Our starting design is an antibody Fv, modelled with loops from both its heavy chain (HC) and light chain (LC) resting against an AlpA family phage regulatory protein from the Alteromonas/Salinimonas group.

The target sequence is MQSSISILKQCEVLEITRQSSTTLWRQVKAGTFSPPIQIGAKATGYIKDEVNAVLTARSIGMPEKELKALVKKLVAQRKERANRLLETIAA

The starting design is VH: EVQLVESGGGLVQPGRSLRLSCAASGFTFSDFAMHWVRQAPGKGLEWVSGISPSGRIIDYADSVKGRFTISRDNAKNSLYLQMNSLRAEDTALYYCAKLEFFIGSEEDNEYYWGQGTLVTVSS VL: DIQMTQSPSSLSASVGDRVTITCRASQSIDEILNWFQHKPGKAPKLLIYGADELQSGVPSRFSGSGSGTDFTLTISSLQPEDFATYYCQQNKGLLPYTFGQGTKLEIK

A model of the two together, with the target as the first chain:
């Protein structure tokens, strides 16, 4: 059984991280936190597994350069998973 | 249209209690931390207290710790401040404020303040 | 608590002047500092967030700079409507927030 994608609201992310929205915005812009996804015309959310990956990396003191690379990888994995699913459906 | 409407201010004697309320509308109240900010006559803005969206994280300015209690009711879109053991220096205009925004949202990319409710603590 | 200290506490200036207000934090707040304008009888108005980001609808004569502990608000050419009290405010953590004591800008 494959895990489902869980989405966190921004407010849930802020409570988990104890950060303000401005701090989160700076981290997303800097590439040190996973960016939100659009789930509607005016609605965004964060993929829970990606938030957990970033928090885990921070808990072990991952250097900023490596953290940016992790975030790039997380975003790239979104496209890879989508492409694999679309190939399966197209058969 | 966002509205924050404070109420419950008034004249009270030192040592007494007062409860402030703030009714919110025009935004998803439960998505944002909420704050009380006050301004004493002739003085600057002072942050008093804040509460996280879920209500689980709360903090106070040192000047009010142990005397004031912030709370929220997300079902009623309401923020509260219970003020006990009031002192003359608590005399101020008290603002309810939304001091957060969502990244990339035009509707939630601003800070909002109420008109304030006046508390006068005098013997 | 993080203390925010503004300088000067008051300032007299003429229309057209360039005005600079500074704010110092007692410890690093990275770039997470806001500037507010407050006029009597009105709610405070956000001008700058994140130290240097201009809020929508705010005139470009306002600008902010700084990081760490030292921050500056600049008004490049003062207009009649700019006479107000200005506050810096830190919001690095979810809570607490802290305001500077304010800078009153008066017409000369």
């Amino acid at each position: 059984m494959q895990s489902s994608i869980s989405i966190l609201k921004q407010c849930e992310v802020l409570e988990i991280t104890r950060q303000s929205s401005t701090t989160l915005w700076r981290q997303v812009k800097a590439g040190t936190f996973s960016p939100p996804i659009q789930i509607g015309a005016k609605a965004t959310g964060y993929i829970k597994d990606e938030v957990n990956a970033v928090l885990t990396a921070r808990s072990i003191g991952m250097p900023e350069k490596e953290l940016k690379a992790l975030v790039k990888k997380l975003v790239a994995q979104r496209k890879e998973r989508a492409n694999r699913l679309l190939e399966t459906i197209a058969a | 249209e966002v509205q924050l409407v404070e109420s419950g201010g008034g004249l009270v004697q030192p040592g007494r209690s007062l409860r402030l309320s703030c009714a919110a509308s025009g935004f998803t109240f439960s998505d944002f931390a909420m704050h009380w900010v006050r301004q004493a006559p002739g003085k600057g803005l002072e942050w008093v207290s804040g509460i996280s969206p879920s209500g689980r994280i709360i903090d106070y300015a040192d000047s009010v710790k142990g005397r004031f209690t912030i709370s929220r009711d997300n079902a009623k879109n309401s923020l509260y401040l219970q003020m006990n053991s009031l002192r003359a220096e608590d005399t101020a205009l008290y603002y309810c404020a939304k001091l957060e925004f969502f990244i990339g949202s035009e509707e939630d990319n601003e800070y909002y303040w109420g008109q304030g409710t006046l508390v006068t603590v005098s013997s | 608590d993080i203390q925010m200290t503004q300088s000067p506490s008051s300032l007299s200036a003429s229309v057209g002047d360039r005005v600079t207000i500074t704010c110092r934090a007692s410890q690093s707040i990275d770039e997470i500092l806001n500037w507010f304008q407050h006029k009597p009888g009105k709610a405070p108005k956000l001008l700058i967030y994140g130290a240097d980001e201009l809020q929508s609808g705010v005139p470009s004569r306002f600008s902010g700079s700084g990081s760490g502990t030292d921050f500056t608000l600049t008004i490049s050419s003062l207009q009649p409507e700019d006479f107000a009290t200005y506050y810096c405010q830190q919001n690095k953590g979810l809570l607490p927030y802290t305001f500077g004591q304010g800078t009153k800008l008066e017409i000369k």

Every structure and every verdict on binding here is computed, and none comes from an experiment. Numbering runs sequentially along each chain. Antibody residues carry HC or LC, and unlabelled residues belong to the target.

CDR-H2 gathers around E15 on one target helix, with HC S52 and HC S54 hydrogen bonding to it and HC P53 and HC I57 packed alongside. Nearby, HC D31 pairs with K9. CDR-H3 reaches Q10, S21, L24, W25 and K42. CDR-L3 follows the loop from R18 to S20, while CDR-L1, CDR-L2 and the framework residue LC Y49 face the helix carrying T22, W25, R26 and K29. This is our first working design, the best so far, against which a variant is judged.

We begin with HC I57->K, which is predicted to impair binding. The isoleucine in CDR-H2 packs against E15 and R18. Lysine gives up that packing and puts a positive charge near R18, so repulsion is a plausible cause.

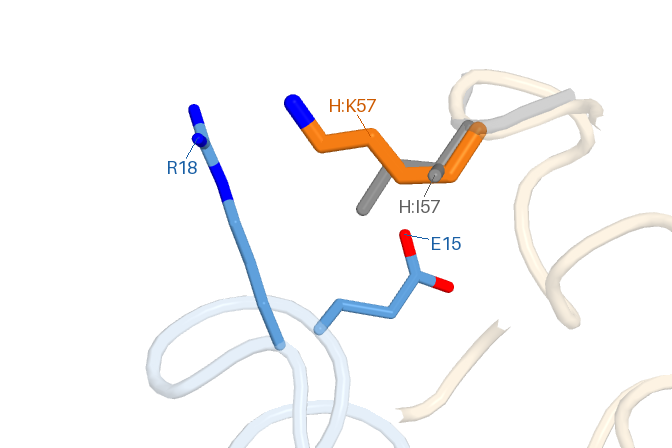
HC I57->K is shown with target E15 and R18, with the old side chain gray, the new one orange and target residues blue, as in all the close-ups. In every panel, a dashed line is a polar contact in that particular model; the text counts only contacts that most of the models share.

The variant HC S54->Y/HC I57->V/HC F101->L is less likely to bind, by the model. Tyrosine packs against C11, E12 and E15 but loses the serine's side-chain hydrogen bond to E15. The shorter valine reaches R18 but no longer E15. In CDR-H3, leucine keeps the backbone bonds to Q10 and S21. Weaker engagement of E15 may be responsible, though the three changes cannot be separated here.

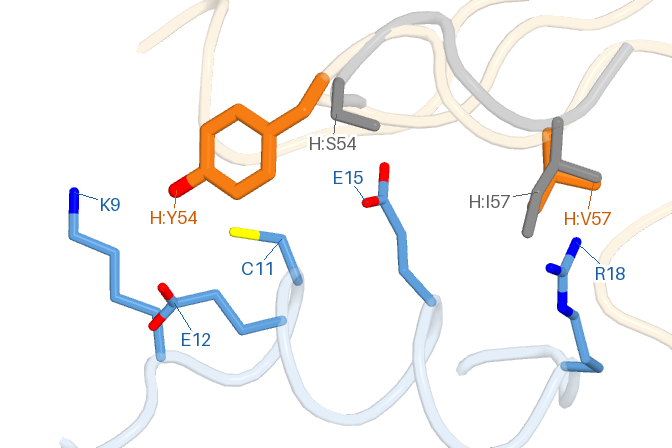
HC S54->Y and HC I57->V are shown with target K9, C11, E12, E15 and R18.

Next comes HC F101->H/HC F102->T/LC L94->K, and it is predicted to impair binding. Histidine preserves the backbone bonds, but threonine only grazes Q10, where phenylalanine was packed. In CDR-L3, lysine holds on to R18 and Q19 while losing the leucine's contact with L14 and E15, and LC K92 loses its bonds to S20. The cost may be spread over both loops.

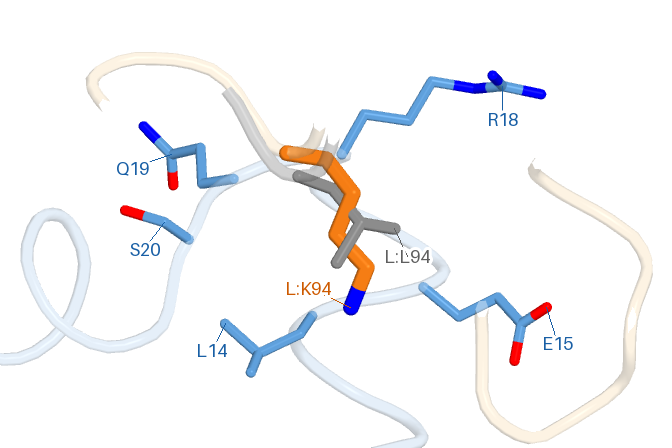
LC L94->K is shown with target L14, E15, R18, Q19 and S20.

With HC S54->I alone, the model finds binding less likely. The backbone still bonds to E15, and isoleucine packs against it, but the serine hydroxyl is gone. A carboxylate is well served by hydrogen-bond donors, and a hydrocarbon side chain appears to be a poor substitute.

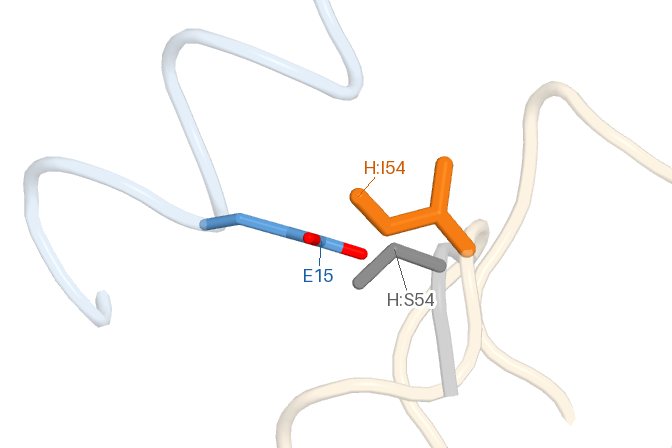
HC S54->I is shown with target E15.

HC F102->N/LC N91->R/LC K92->S is predicted to impair binding severely. In the working design, HC F102 lies against Q10, and the two CDR-L3 residues make backbone bonds to S20, with LC K92 also reaching T23. The variant yields no reliable bound structure, so we cannot read its contacts or single out a change.

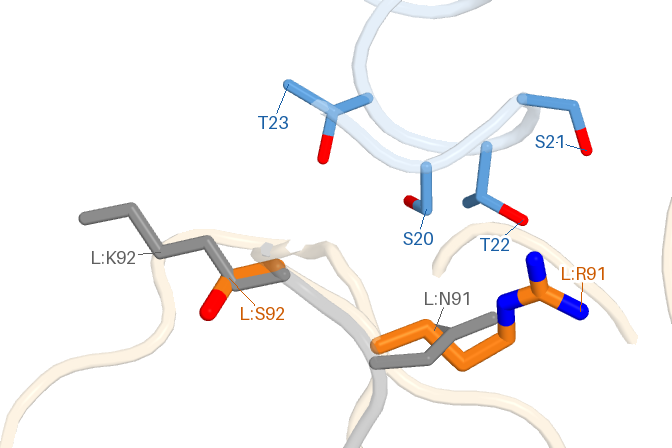
LC N91->R and LC K92->S are shown with target S20, S21, T22 and T23.

Back in CDR-H2, HC S52->R makes the design less likely to bind, by the model. Arginine replaces the serine's hydrogen bond to E15 with a salt bridge. Its neighbours suffer, however: HC P53 comes off E15, HC S54 loses its backbone bond there, and HC I57 leaves R18. The long side chain seems to disturb more than its charge repays.

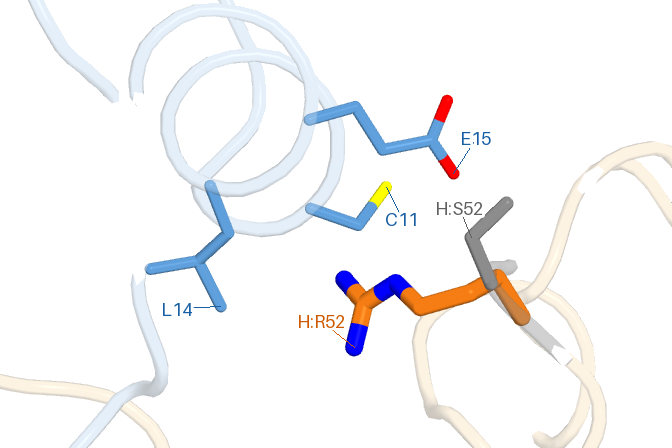
HC S52->R is shown with target C11, L14 and E15.

On its own, HC S54->Y is also predicted to impair binding. The ring settles against C11 and E12, and neither the side chain nor the backbone now bonds to E15. Every replacement we have seen here removes the serine's side-chain bond, which suggests that extra packing cannot make up for it.

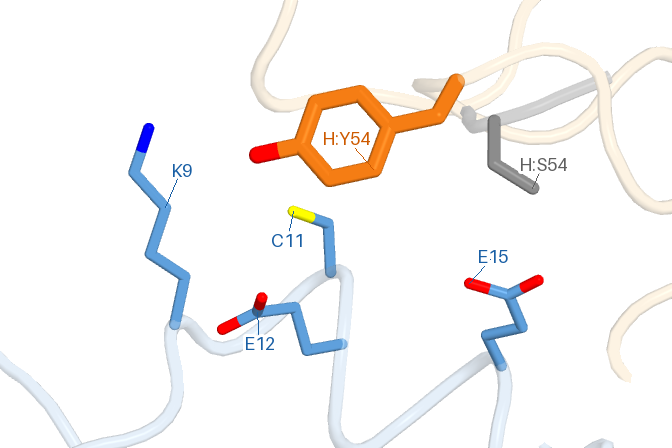
HC S54->Y is shown with target K9, C11, E12 and E15.

For HC S52->K/LC G50->V/LC K92->A, the model makes binding far less likely. The original residues bond to E15, to R26, and to S20 and T23, respectively, so three separate patches are altered at once. No trustworthy placement emerges, and the contacts cannot tell us which change matters.

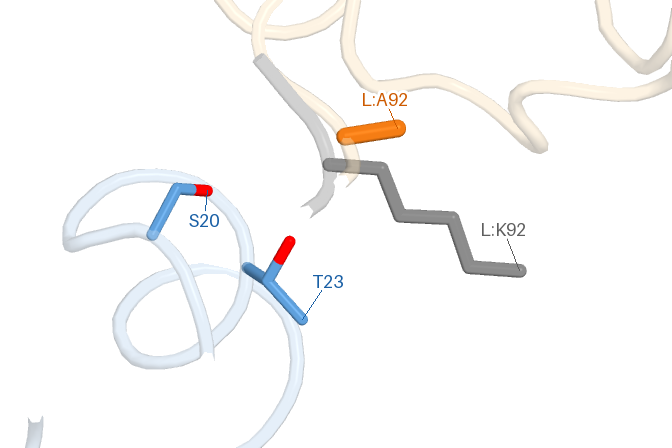
LC K92->A is shown with target S20 and T23.

Now take HC F102->E, which is predicted to improve binding. Phenylalanine at this CDR-H3 position simply packs against Q10. Glutamate keeps that contact and adds a hydrogen bond to T44, on a target strand, although HC F101 loses its backbone bond to Q10. A polar tip probably suits these polar neighbours better than a ring does. This variant becomes the working design.

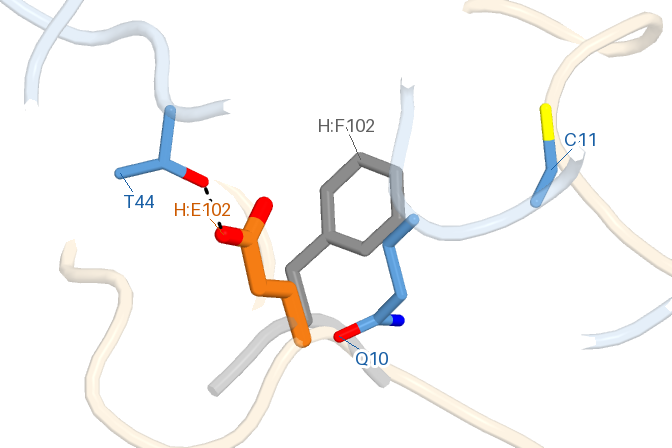
HC F102->E is shown with target Q10, C11 and T44.

On this new background, HC I57->K is predicted to impair binding sharply. Lysine manages some packing against R18 this time, but it loses E15 and again brings like charges together. CDR-H3 gains hydrogen bonds to Q10 and T44, evidently without making up the difference.

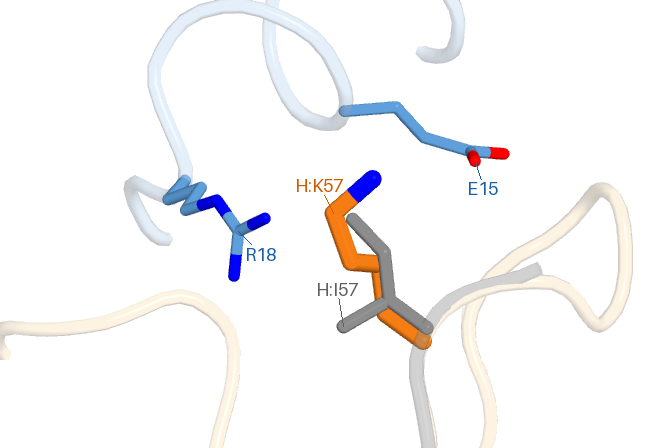
HC I57->K is shown with target E15 and R18.

HC E102->D/HC I103->L/LC Y49->S leaves predicted binding about the same. The shorter aspartate loses T44 and only brushes Q10. Leucine stays on W25 and, while leaving T22, gains a backbone bond to Q10. Serine gives up the tyrosine's packing on W25, and LC E53 loses its salt bridge to K29. Gains and losses may offset one another, and we keep the working design.

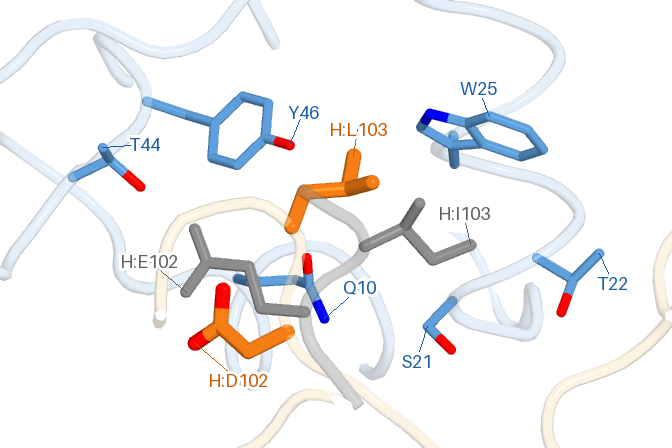
HC I103->L and HC E102->D are shown with target Q10, S21, T22, W25, T44 and Y46.

By the model, HC I57->D/LC G50->D/LC G93->S is less likely to bind. HC D57 forms a salt bridge with R18 but sits near the like charge of E15. LC D50 packs on W25 and pairs with R26, while LC D52 loses its own bridge to that arginine. LC S93 remains as peripheral as the glycine was. No single change can be blamed, but between an acid and a base, HC position 57 may be awkward for either charge.

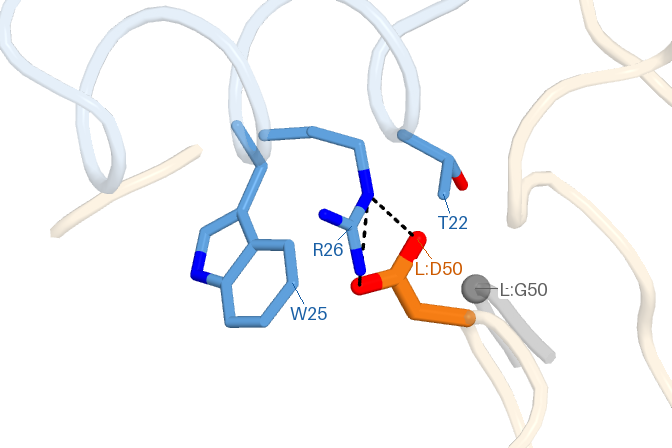
LC G50->D is shown with target T22, W25 and R26.

The single change HC P53->S is predicted to improve binding. Proline packs against C11 and E15 but cannot donate a hydrogen bond. Serine keeps the C11 contact and bonds to E15, joining the serines on either side of it. CDR-H3 also shifts, with HC E102 reaching the backbone of T44. Another small donor beside the carboxylate is a likely explanation, and we carry this change forward.

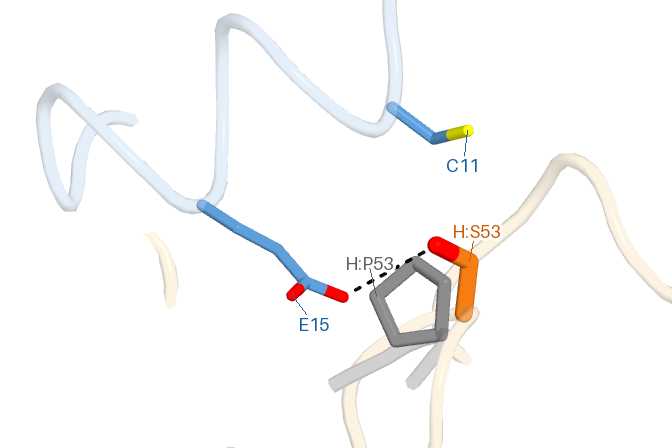
HC P53->S is shown with target C11 and E15.

With HC G104->N, the model sees no real difference in binding. The glycine in CDR-H3 makes a backbone bond to Q38, whereas asparagine only skims P36 and T44. HC E102 and HC I103 each lose a bond to T44 as well. The contacts do not explain why this costs so little, and the glycine stays.

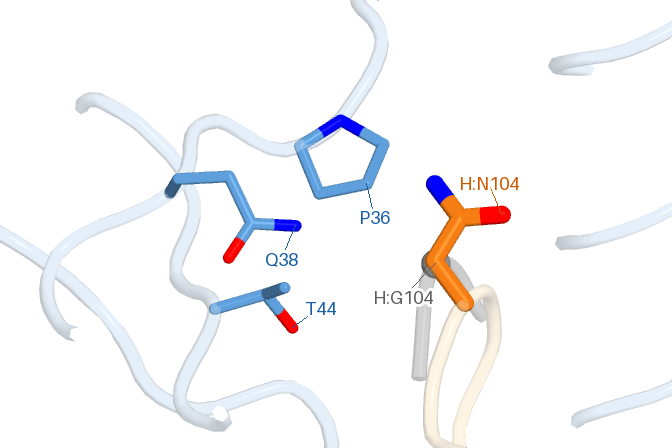
HC G104->N is shown with target P36, Q38 and T44.

HC S52->K, tried alone, leaves the design much less likely to bind, by the model. Lysine lies against E15 with neither the serine's hydrogen bond nor a salt bridge. HC I57 comes away from R18, and HC F101 loses S21 and W25. As with arginine, the position seems to lack room for a long side chain, even one of complementary charge.

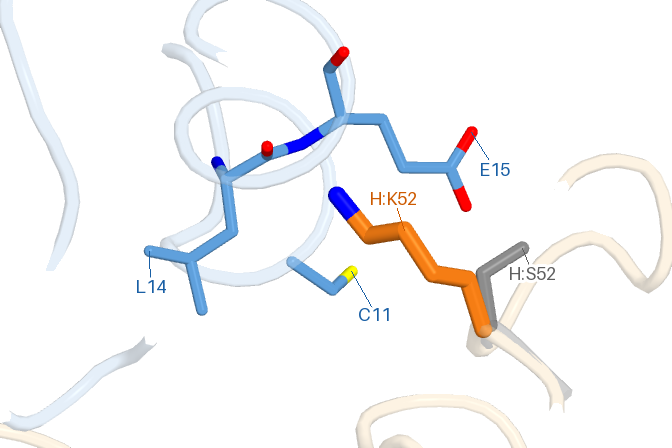
HC S52->K is shown with target C11, L14 and E15.

In the light chain, LC E31->G/LC I32->S/LC Y49->H is predicted to improve binding. In CDR-L1, position 31 hardly meets R26 before or after, while serine trades the isoleucine's packing on T22, T23 and R26 for a hydrogen bond to T23. Histidine keeps a ring against W25 and both packs on and bonds to T22. LC D52 loses its bridge to R26, and LC K92 a bond to S20. Polar partners for the two threonines may outweigh those losses, but the credit belongs to the set, and all three enter the working design.

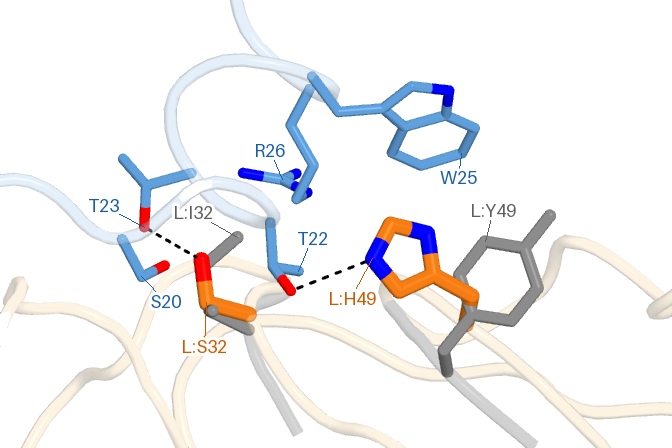
LC I32->S and LC Y49->H are shown with target S20, T22, T23, W25 and R26.

For HC R56->K, predicted binding is essentially unchanged. Arginine in CDR-H2 forms a salt bridge with E15, which lysine scarcely reaches. With three serines already bonded to that glutamate, the bridge may be dispensable. The working design keeps its arginine.

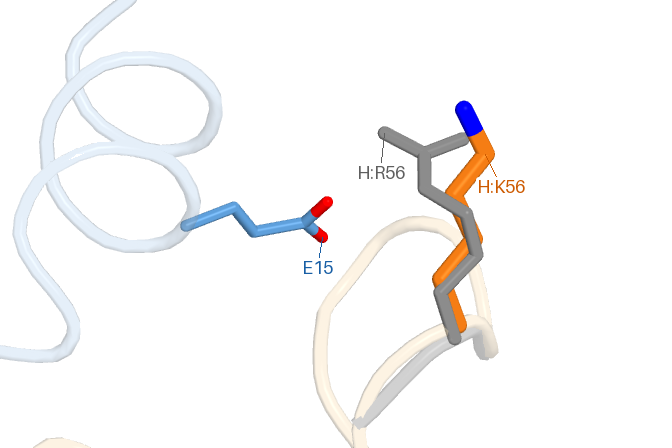
HC R56->K is shown with target E15.

The best design overall therefore carries HC P53->S/HC F102->E/LC E31->G/LC I32->S/LC Y49->H. By the model it is far more likely to bind than the starting design, and its interface is predicted with confidence.

Its sequence is VH: EVQLVESGGGLVQPGRSLRLSCAASGFTFSDFAMHWVRQAPGKGLEWVSGISSSGRIIDYADSVKGRFTISRDNAKNSLYLQMNSLRAEDTALYYCAKLEFEIGSEEDNEYYWGQGTLVTVSS VL: DIQMTQSPSSLSASVGDRVTITCRASQSIDGSLNWFQHKPGKAPKLLIHGADELQSGVPSRFSGSGSGTDFTLTISSLQPEDFATYYCQQNKGLLPYTFGQGTKLEIK

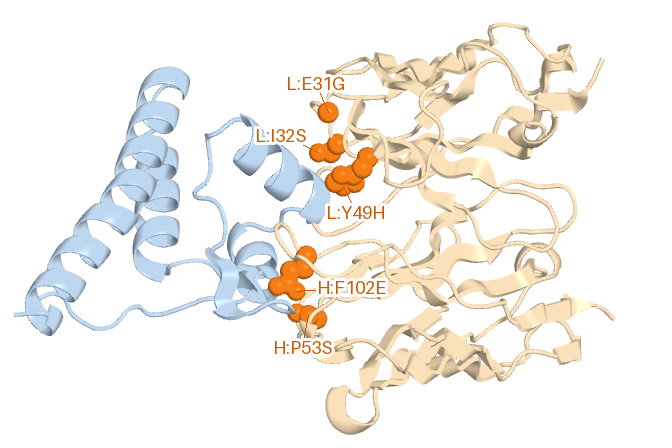
The whole final complex is shown with the target pale blue, the binder pale orange and the side chains that differ from the start as orange spheres.

So what does this target want from a binder? Around E15, the predictions favor small hydrogen-bond donors, with serine at HC 52, 53 and 54. Beside them they favor isoleucine at HC 57, uncharged and long enough to touch both E15 and R18. In CDR-H3, they prefer glutamate to phenylalanine at HC 102, facing Q10 and T44, while the hydrophobic HC I103 rests on L24, W25 and P36.

On the light chain, the favored combination has glycine at LC 31, a small polar residue at LC 32 for T23, and a hydrogen-bonding ring at LC 49 for T22 and W25. The modelled interface also retains LC N91 and LC K92 along S20, T22 and T23, LC L94 against L14 and the R18 loop, and acidic residues facing K9 and K29, though none of these is tested alone.

The predictions argue against long basic side chains at HC 52, bulky replacements at HC 54 and a positive charge at HC 57, and they give no encouragement to a negative one there. A new salt bridge is not enough in itself: what the model favors is a hydrogen bond from a side chain that fits the space available.